The target is a hemerythrin-like domain-containing protein from Magnetospirillum: MLIVWSQGFDIGHADIDDDHRVVVDIINNLNDSHGDAALVSWALSGLDRYVRRHFAREEALMRAGHYPDLEAHVALHGEFRRQITELRDRWEHKRVPVIEAETLLILAHWWMTHIRHEDPKYVPWVIAPVSVRRLDAA

The starting design is a 90-residue minibinder: MDRRYNNLFYRLSRFMERIMGDDEYVNAYRVLNLIRKSDRRVARRLLREFERVVRRSPYADEIAEFLRRLIDGEDESDLERFLRRLERRA

Structure prediction before any mutation:
């Protein structure tokens, strides 16, 4: 198991926290695939689709909450999605015979750093009481 | 579940990806992967959750029936025939 989930990783939004756990599960499944090509393909498909849906949900929440650093956060999302899409493409077109351990560590490190250190920054704009915020800034 | 079914799980997931919307697929994907990783007893309980998650999907009854037969240990060749028939309908 590459990542061990901790309750301390929750940001306090049920749907987002669930998405975070699912992506962790997918990364762990990819790590555990042990040369089973069907499992690798299945995990990469799930990772690609789940991450895209998850980032879209976060970006919609940040936009609705008028998070001032939205553009920078979207750029981080775009870079990770590109890396996932490229990895899936290399695998599906047989340009790599296995997913290297270093690649998995890079994915895991990025994901955990992002959900622990970047995502909490938007929380006051998404979860905090709306009545004390300037919603008209959108 | 038995590793001999891994390709069948992947093929079912690929079919689901083709026919489901994004939110529905990712929710079904999660439960399907838990079923794959479980023993038969736990997988039978998870099948109830899977059925709930996919209940509004096209072919929900057929997808759930395929998975029930797989969990019950039906022969791989019979499962392949079932899945091919399901794949052809979409």
């Amino acid at each position: 198991m590459l990542i061990v989930w901790s309750q301390g990783f929750d940001i306090g939004h049920a749907d987002i926290d669930d998405d975070h756990r699912v992506v962790v599960d997918i990364i762990n499944n990819l790590n555990d695939s042990h040369g089973d090509a069907a499992l690798v393909s299945w995990a990469l498909s799930g990772l690609d689709r789940y991450v895209r849906r998850h980032f879209a949900r976060e970006e919609a929440l940040m936009r609705a909450g008028h998070y001032p650093d939205l553009e920078a956060h979207v750029a981080l999302h775009g870079e990770f999605r590109r890396q996932i899409t490229e990895l899936r493409d290399r695998w599906e077109h047989k340009r790599v015979p296995v997913i290297e351990a270093e690649t998995l560590l890079i994915l895991a490190h990025w994901w955990m750093t992002h959900i622990r250190h970047e995502d909490p920054k938007y929380v006051p704009w998404v979860i905090a009481p709306v009545s004390v915020r300037r919603l008209d800034a959108a | 579940m038995d590793r001999r079914y891994n390709n069948l799980f992947y093929r079912l997931s690929r079919f689901m990806e083709r026919i489901m919307g994004d939110d529905e697929y990712v929710n079904a994907y999660r439960v399907l992967n838990l079923i794959r990783k479980s023993d038969r007893r736990v997988a039978r309980r998870l099948l109830r959750e899977f059925e709930r998650v996919v209940r509004r999907s096209p072919y929900a009854d057929e997808i759930a029936e395929f998975l029930r037969r797989l969990i019950d240990g039906e022969d791989e060749s019979d499962l392949e025939r079932f899945l091919r028939r399901l794949e052809r309908r979409a």

The site is almost entirely helical. Target W42 and its neighbours I26 and L39 form a hydrophobic patch, with acidic D18, D25 and D36 nearby and a basic flank of R49, R52, R53 and R88. The binder meets this surface with its first two helices. All structures here are computed, and the effect of each substitution is inferred from a predicted interface rather than measured. Each candidate derives from the incumbent, the best design so far, and is compared with it.

The first candidate combines R3S and S13A. Binder R3, in a loop, forms a salt bridge with target D36, while S13 on helix 1 hydrogen-bonds to target W42. Predicted binding is essentially unchanged, and the incumbent stays. Both polar contacts disappear, although A13 still rests against the tryptophan, which suggests that neither contributes much.

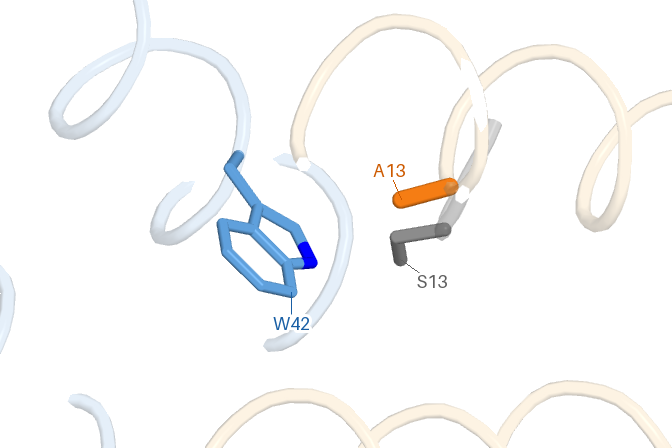
S13A beside target W42, with the old side chain in gray, the new one in orange and the target residue in blue. The close-ups each come from a single predicted structure, whose polar contacts are dashed; the text goes by what most predictions agree on, which may be fewer bonds.

Next come E17D and L32Y. Binder E17 on helix 1 engages target S45 and R49, and L32 on helix 2 lies against target W42. The pair is expected to hurt. The aspartate keeps the R49 salt bridge and the tyrosine reaches target L39, but the binder shifts and loses its hold on target D36, which may outweigh the added packing.

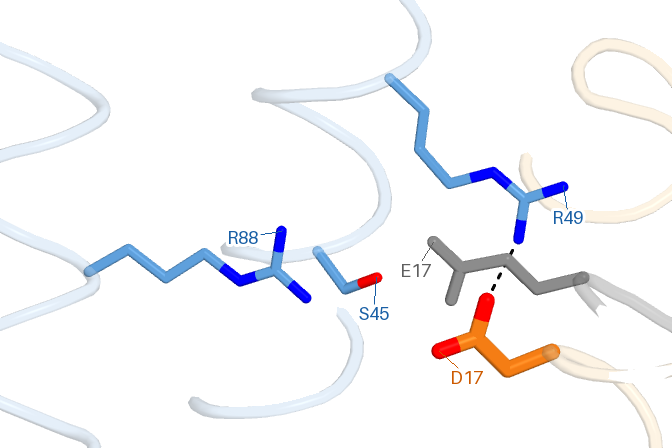
E17D with target S45, R49 and R88.

F9Y and N33L alter two binder residues that touch target W42, one from each helix; N33 also hydrogen-bonds to target N29. Predicted binding is improved, and both substitutions are carried forward. Y9 stays on the tryptophan, while L33 grazes target D25, I26, N29 and W42. Leucine plausibly suits this partly apolar surface, though either change could be responsible.

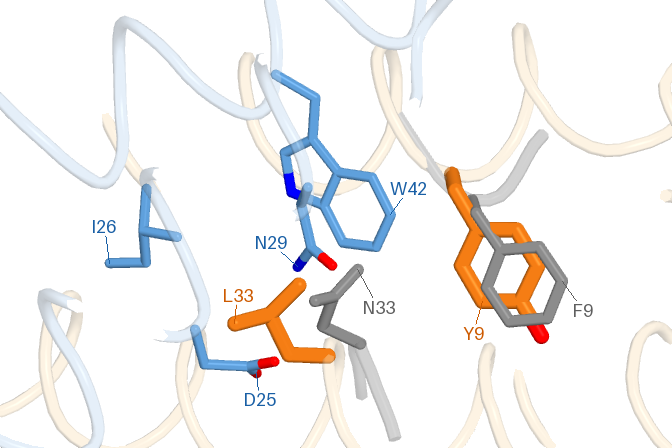
N33L and F9Y with target D25, I26, N29 and W42.

E17R and D22E change two binder acids paired with target R49, of which E17 now also reaches target R88. Predicted binding falls sharply, and the binder cannot be placed reliably. A likely cause is repulsion of the new arginine by the basic flank, although the longer acid at position 22 may contribute.

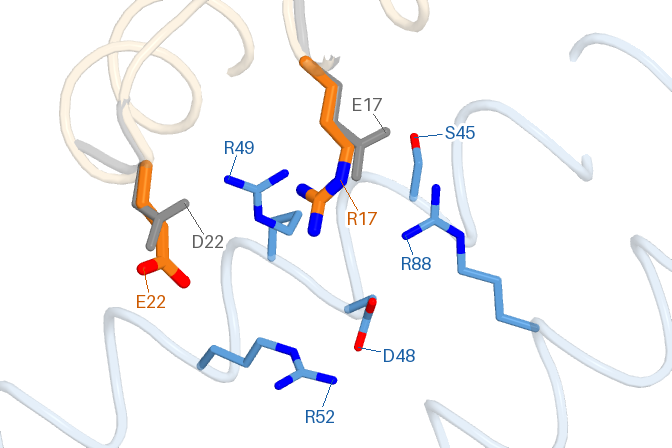
E17R and D22E laid onto the incumbent's pose, near target R49, R52 and R88.

R36I replaces a helix 2 arginine that lies across target L39 and W42. It is expected to reduce affinity greatly. Isoleucine retains only the W42 contact, so reach appears to matter more here than hydrophobicity alone.

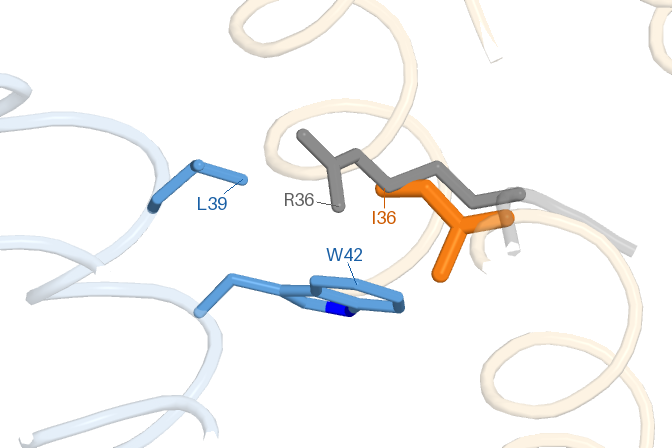
R36I with target L39 and W42.

D22W and Y25E both sit on helix 2, where D22 pairs with target R49 and Y25 contacts target S45 and R49. Predicted binding is much reduced. E25 takes up a salt bridge to R49 and W22 leans on target R53, but binder E17 loses target R88, which now lies close to binder R14. Moving the acid seems to upset the wider charge network.

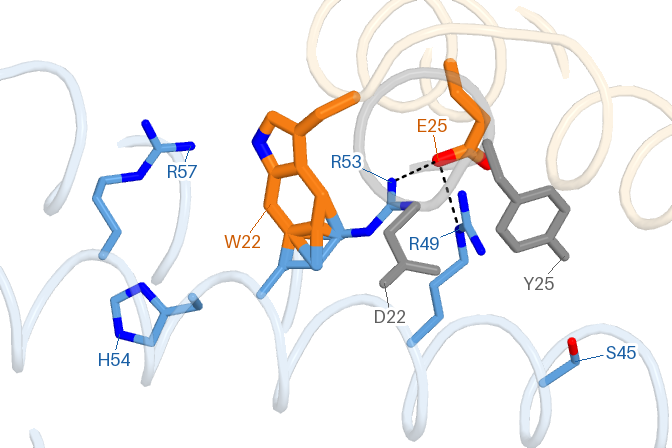
Y25E and D22W with target S45, R49 and R53.

Another candidate joins E17M, at the acid bridging target R49 and R88, with R36K, at the arginine covering target L39 and W42. Together they are expected to hurt considerably. Methionine touches R49 but cannot form salt bridges, and lysine misses L39. Either loss could account for the result.

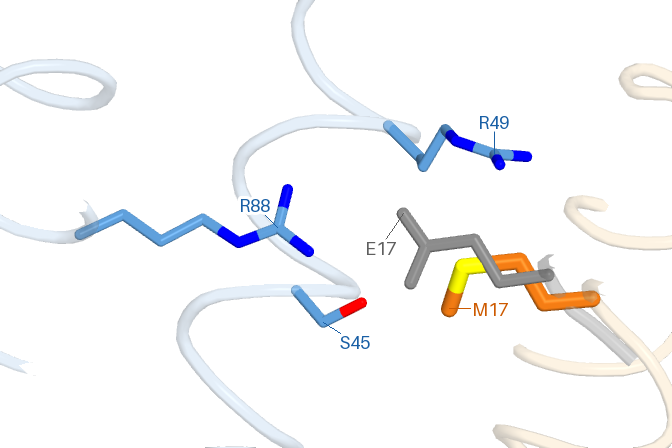
E17M with target S45, R49 and R88.

Y10H changes a helix 1 ring that contacts target A38, S41 and W42, while L33N reverses the earlier substitution near target I26 and W42. A large drop in predicted binding follows. H10 no longer meets W42 and N33 no longer brushes I26, consistent with poorer coverage of the hydrophobic patch.

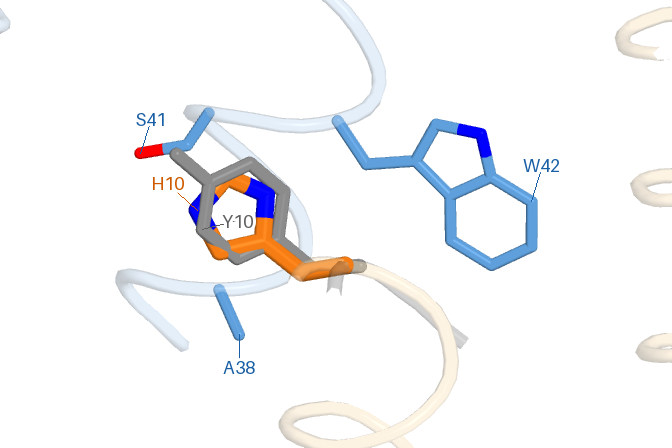
Y10H with target A38, S41 and W42.

L32H acts alone on the binder leucine that rests against target W42. Predicted binding is severely reduced, and no dependable arrangement of the complex emerges. The polar imidazole is probably a poor substitute for an aliphatic group beside the indole ring.

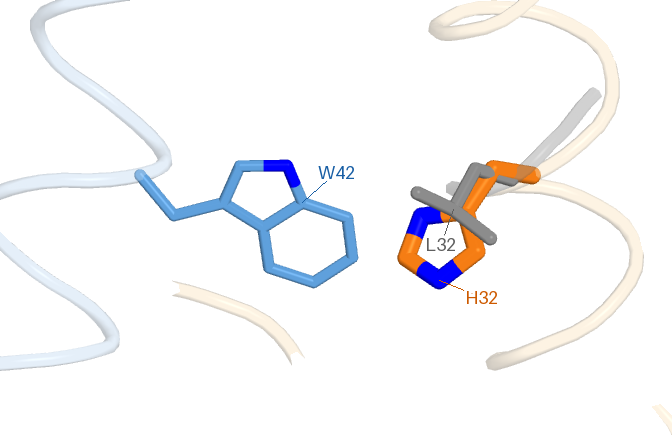
L32H laid onto the incumbent's pose, beside target W42.

N6R and D23S affect opposite ends of the interface. Binder N6 contacts target D36 and L39, and binder D23 forms a salt bridge with target R53. The combination is expected to reduce affinity. R6 gains a salt bridge to D36, whereas S23 hardly reaches R53, so the new ion pair apparently fails to repay the lost one.

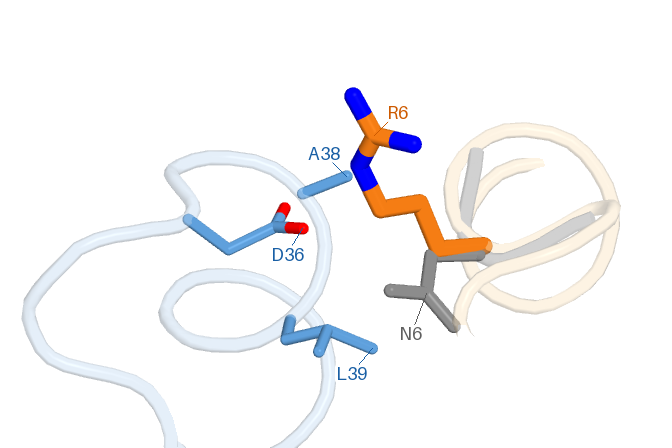
N6R with target D36, A38 and L39.

Y29P replaces a helix 2 tyrosine that sits against target I26, W42 and G46 and hydrogen-bonds to the W42 backbone. It is expected to hurt badly, and the binder's placement becomes uncertain. Proline removes both ring and hydroxyl and, lacking a backbone NH, probably also distorts the helix.

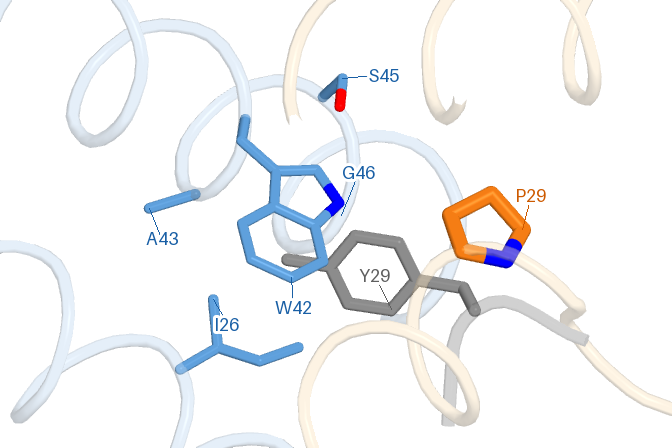
Y29P laid onto the incumbent's pose, near target I26, W42 and G46.

Y29W changes the same tyrosine, now alongside V26K, at a binder valine nestled against target R49, Y50 and R53. Predicted binding is far weaker, with no reliable model of the contacts. Lysine may be repelled by the arginines, and tryptophan may be too bulky for the space over target G46.

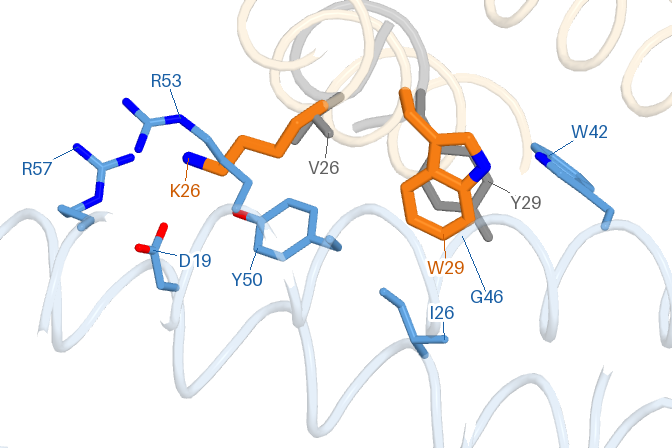
Y29W and V26K with target I26, W42, G46, Y50 and R53.

R30K alters a helix 2 arginine that pairs with target D18 and touches target V22 and Y50. The substitution is expected to enhance affinity and enters the incumbent. Lysine keeps the salt bridge and the V22 contact but leaves Y50, so the contacts do not explain the gain.

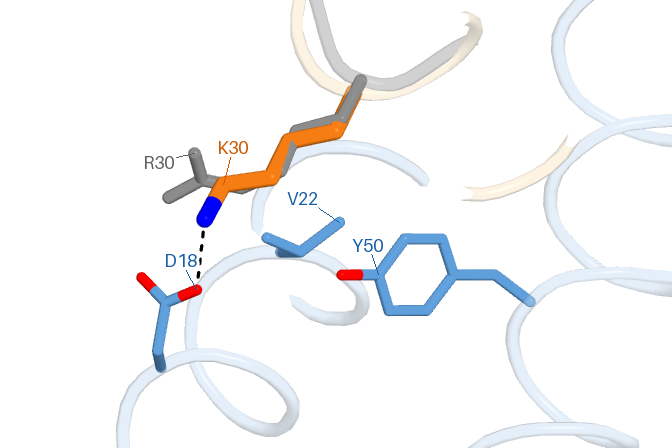
R30K with target D18, V22 and Y50.

E17Y and D23E return to the basic flank, where binder E17 pairs with target R49 and R88, and binder D23 with target R53. Predicted binding declines steeply. This is despite Y17 hydrogen-bonding to target D48, R52 and R88, and E23 bridging target R53 and R57. The added contacts may not compensate for the charge lost at position 17.

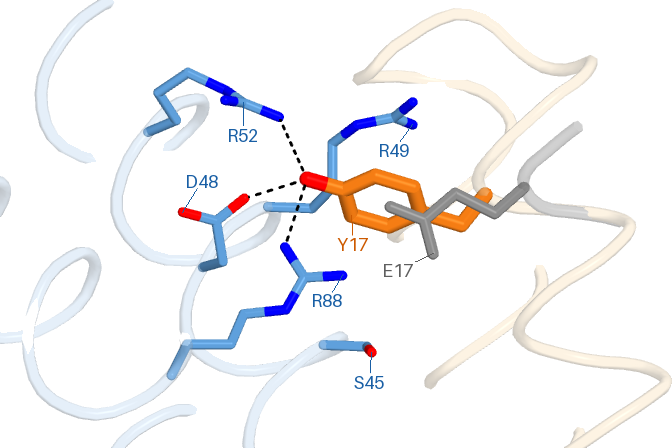
E17Y with target S45, D48, R49, R52 and R88.

Y25R is combined with R36K; the binder tyrosine lies along target R49, and the old arginine spans target L39 and W42. This candidate is expected to reduce affinity greatly, and its docking is unresolved. A positive charge beside R49 is a plausible cause, but R36K also appeared in an earlier steep decline.

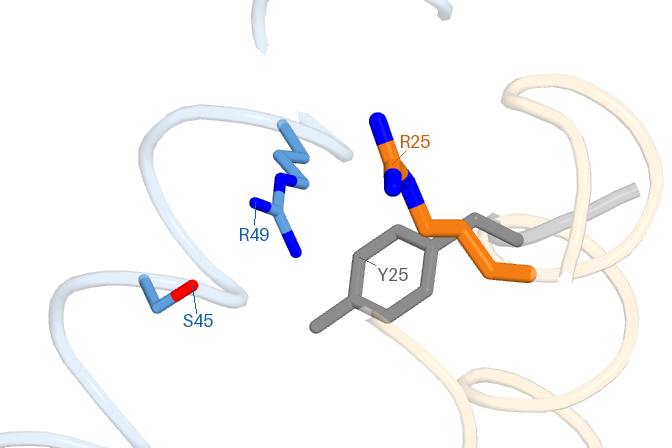
Y25R with target S45 and R49.

R36Y again replaces the arginine over target L39 and W42, accompanied by D61R on helix 4, where the aspartate has no consistent target contact. The pair is expected to help, and both are kept. Y36 preserves both contacts and adds target N29, while binder D22 gains a salt bridge to target R52. R61 remains off the interface, so the broad aromatic ring is the likelier cause, though it is not tested alone.

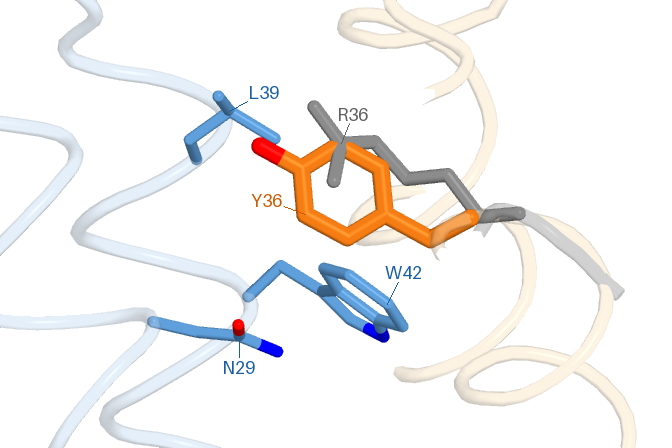
R36Y with target N29, L39 and W42.

V26I adds one carbon to the binder valine, which now contacts target Y50 and R53. Predicted binding is strongly reduced. Isoleucine touches the same residues, but binder Y25 loses its hydrogen bond to target S45 and binder L33 leaves target I26. The extra bulk may lever helix 2 out of its close fit.

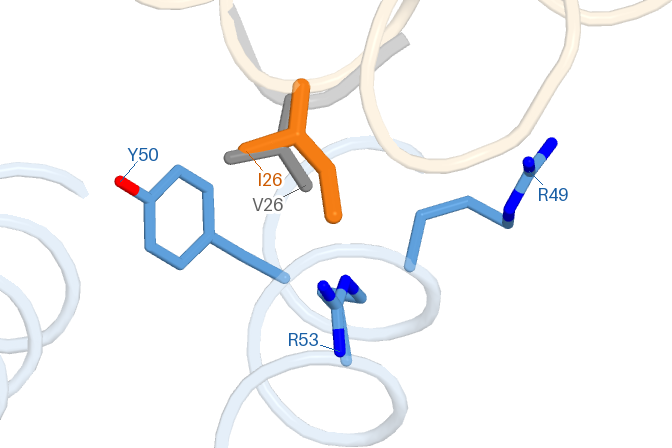
V26I with target R49, Y50 and R53.

S13A and Y36V change the binder serine that hydrogen-bonds to target W42 and the tyrosine covering target N29, L39 and W42. They are expected to hurt substantially. Both new residues touch only W42, and binder Y9 and L33 also lose packing. Since S13A was tolerated earlier, valine's short reach is the more probable cause.

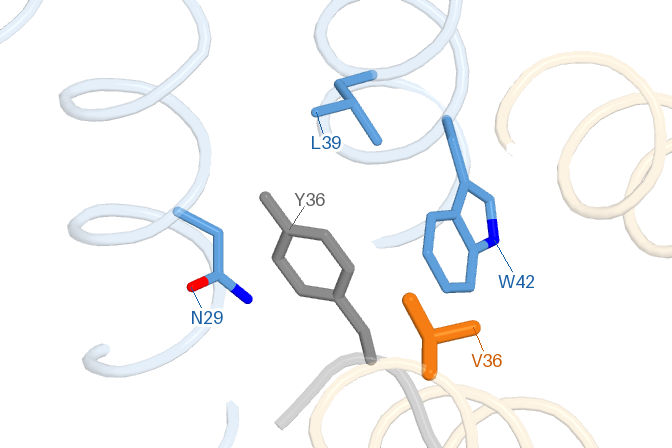
Y36V with target N29, L39 and W42.

The best design overall carries F9Y, R30K, N33L, R36Y and D61R. Its interface is modelled with confidence, and its predicted binding is greatly improved over the start: MDRRYNNLYYRLSRFMERIMGDDEYVNAYKVLLLIYKSDRRVARRLLREFERVVRRSPYAREIAEFLRRLIDGEDESDLERFLRRLERRA

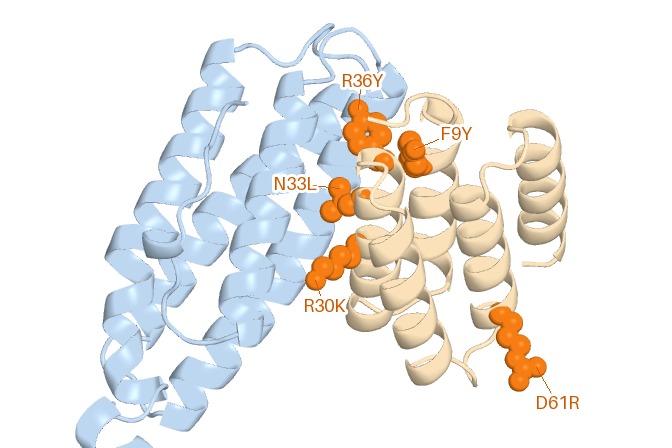
The final complex, with the target in pale blue, the binder in pale orange and side chains that differ from the start as orange spheres.

The predictions favor a binder that surrounds target W42 with aromatic and aliphatic side chains, here Y9, Y10, Y29, L32, L33 and Y36. Binder position 36 fares best when it also reaches target L39, as tyrosine and arginine do, and position 26 prefers a compact valine against target Y50 and R53. Around this core they favor complementary charge, with binder E17, D22 and D23 facing the target's arginines, Y25 lying along target R49, and K30 paired with target D18. The evidence for the acids comes only from paired substitutions, but every candidate that replaces E17 is predicted to bind less well.

The changes to avoid in the binder are positive charge facing the basic flank, histidine in place of the residues lining target W42, proline at position 29, short branched side chains at position 36 and added bulk at position 26.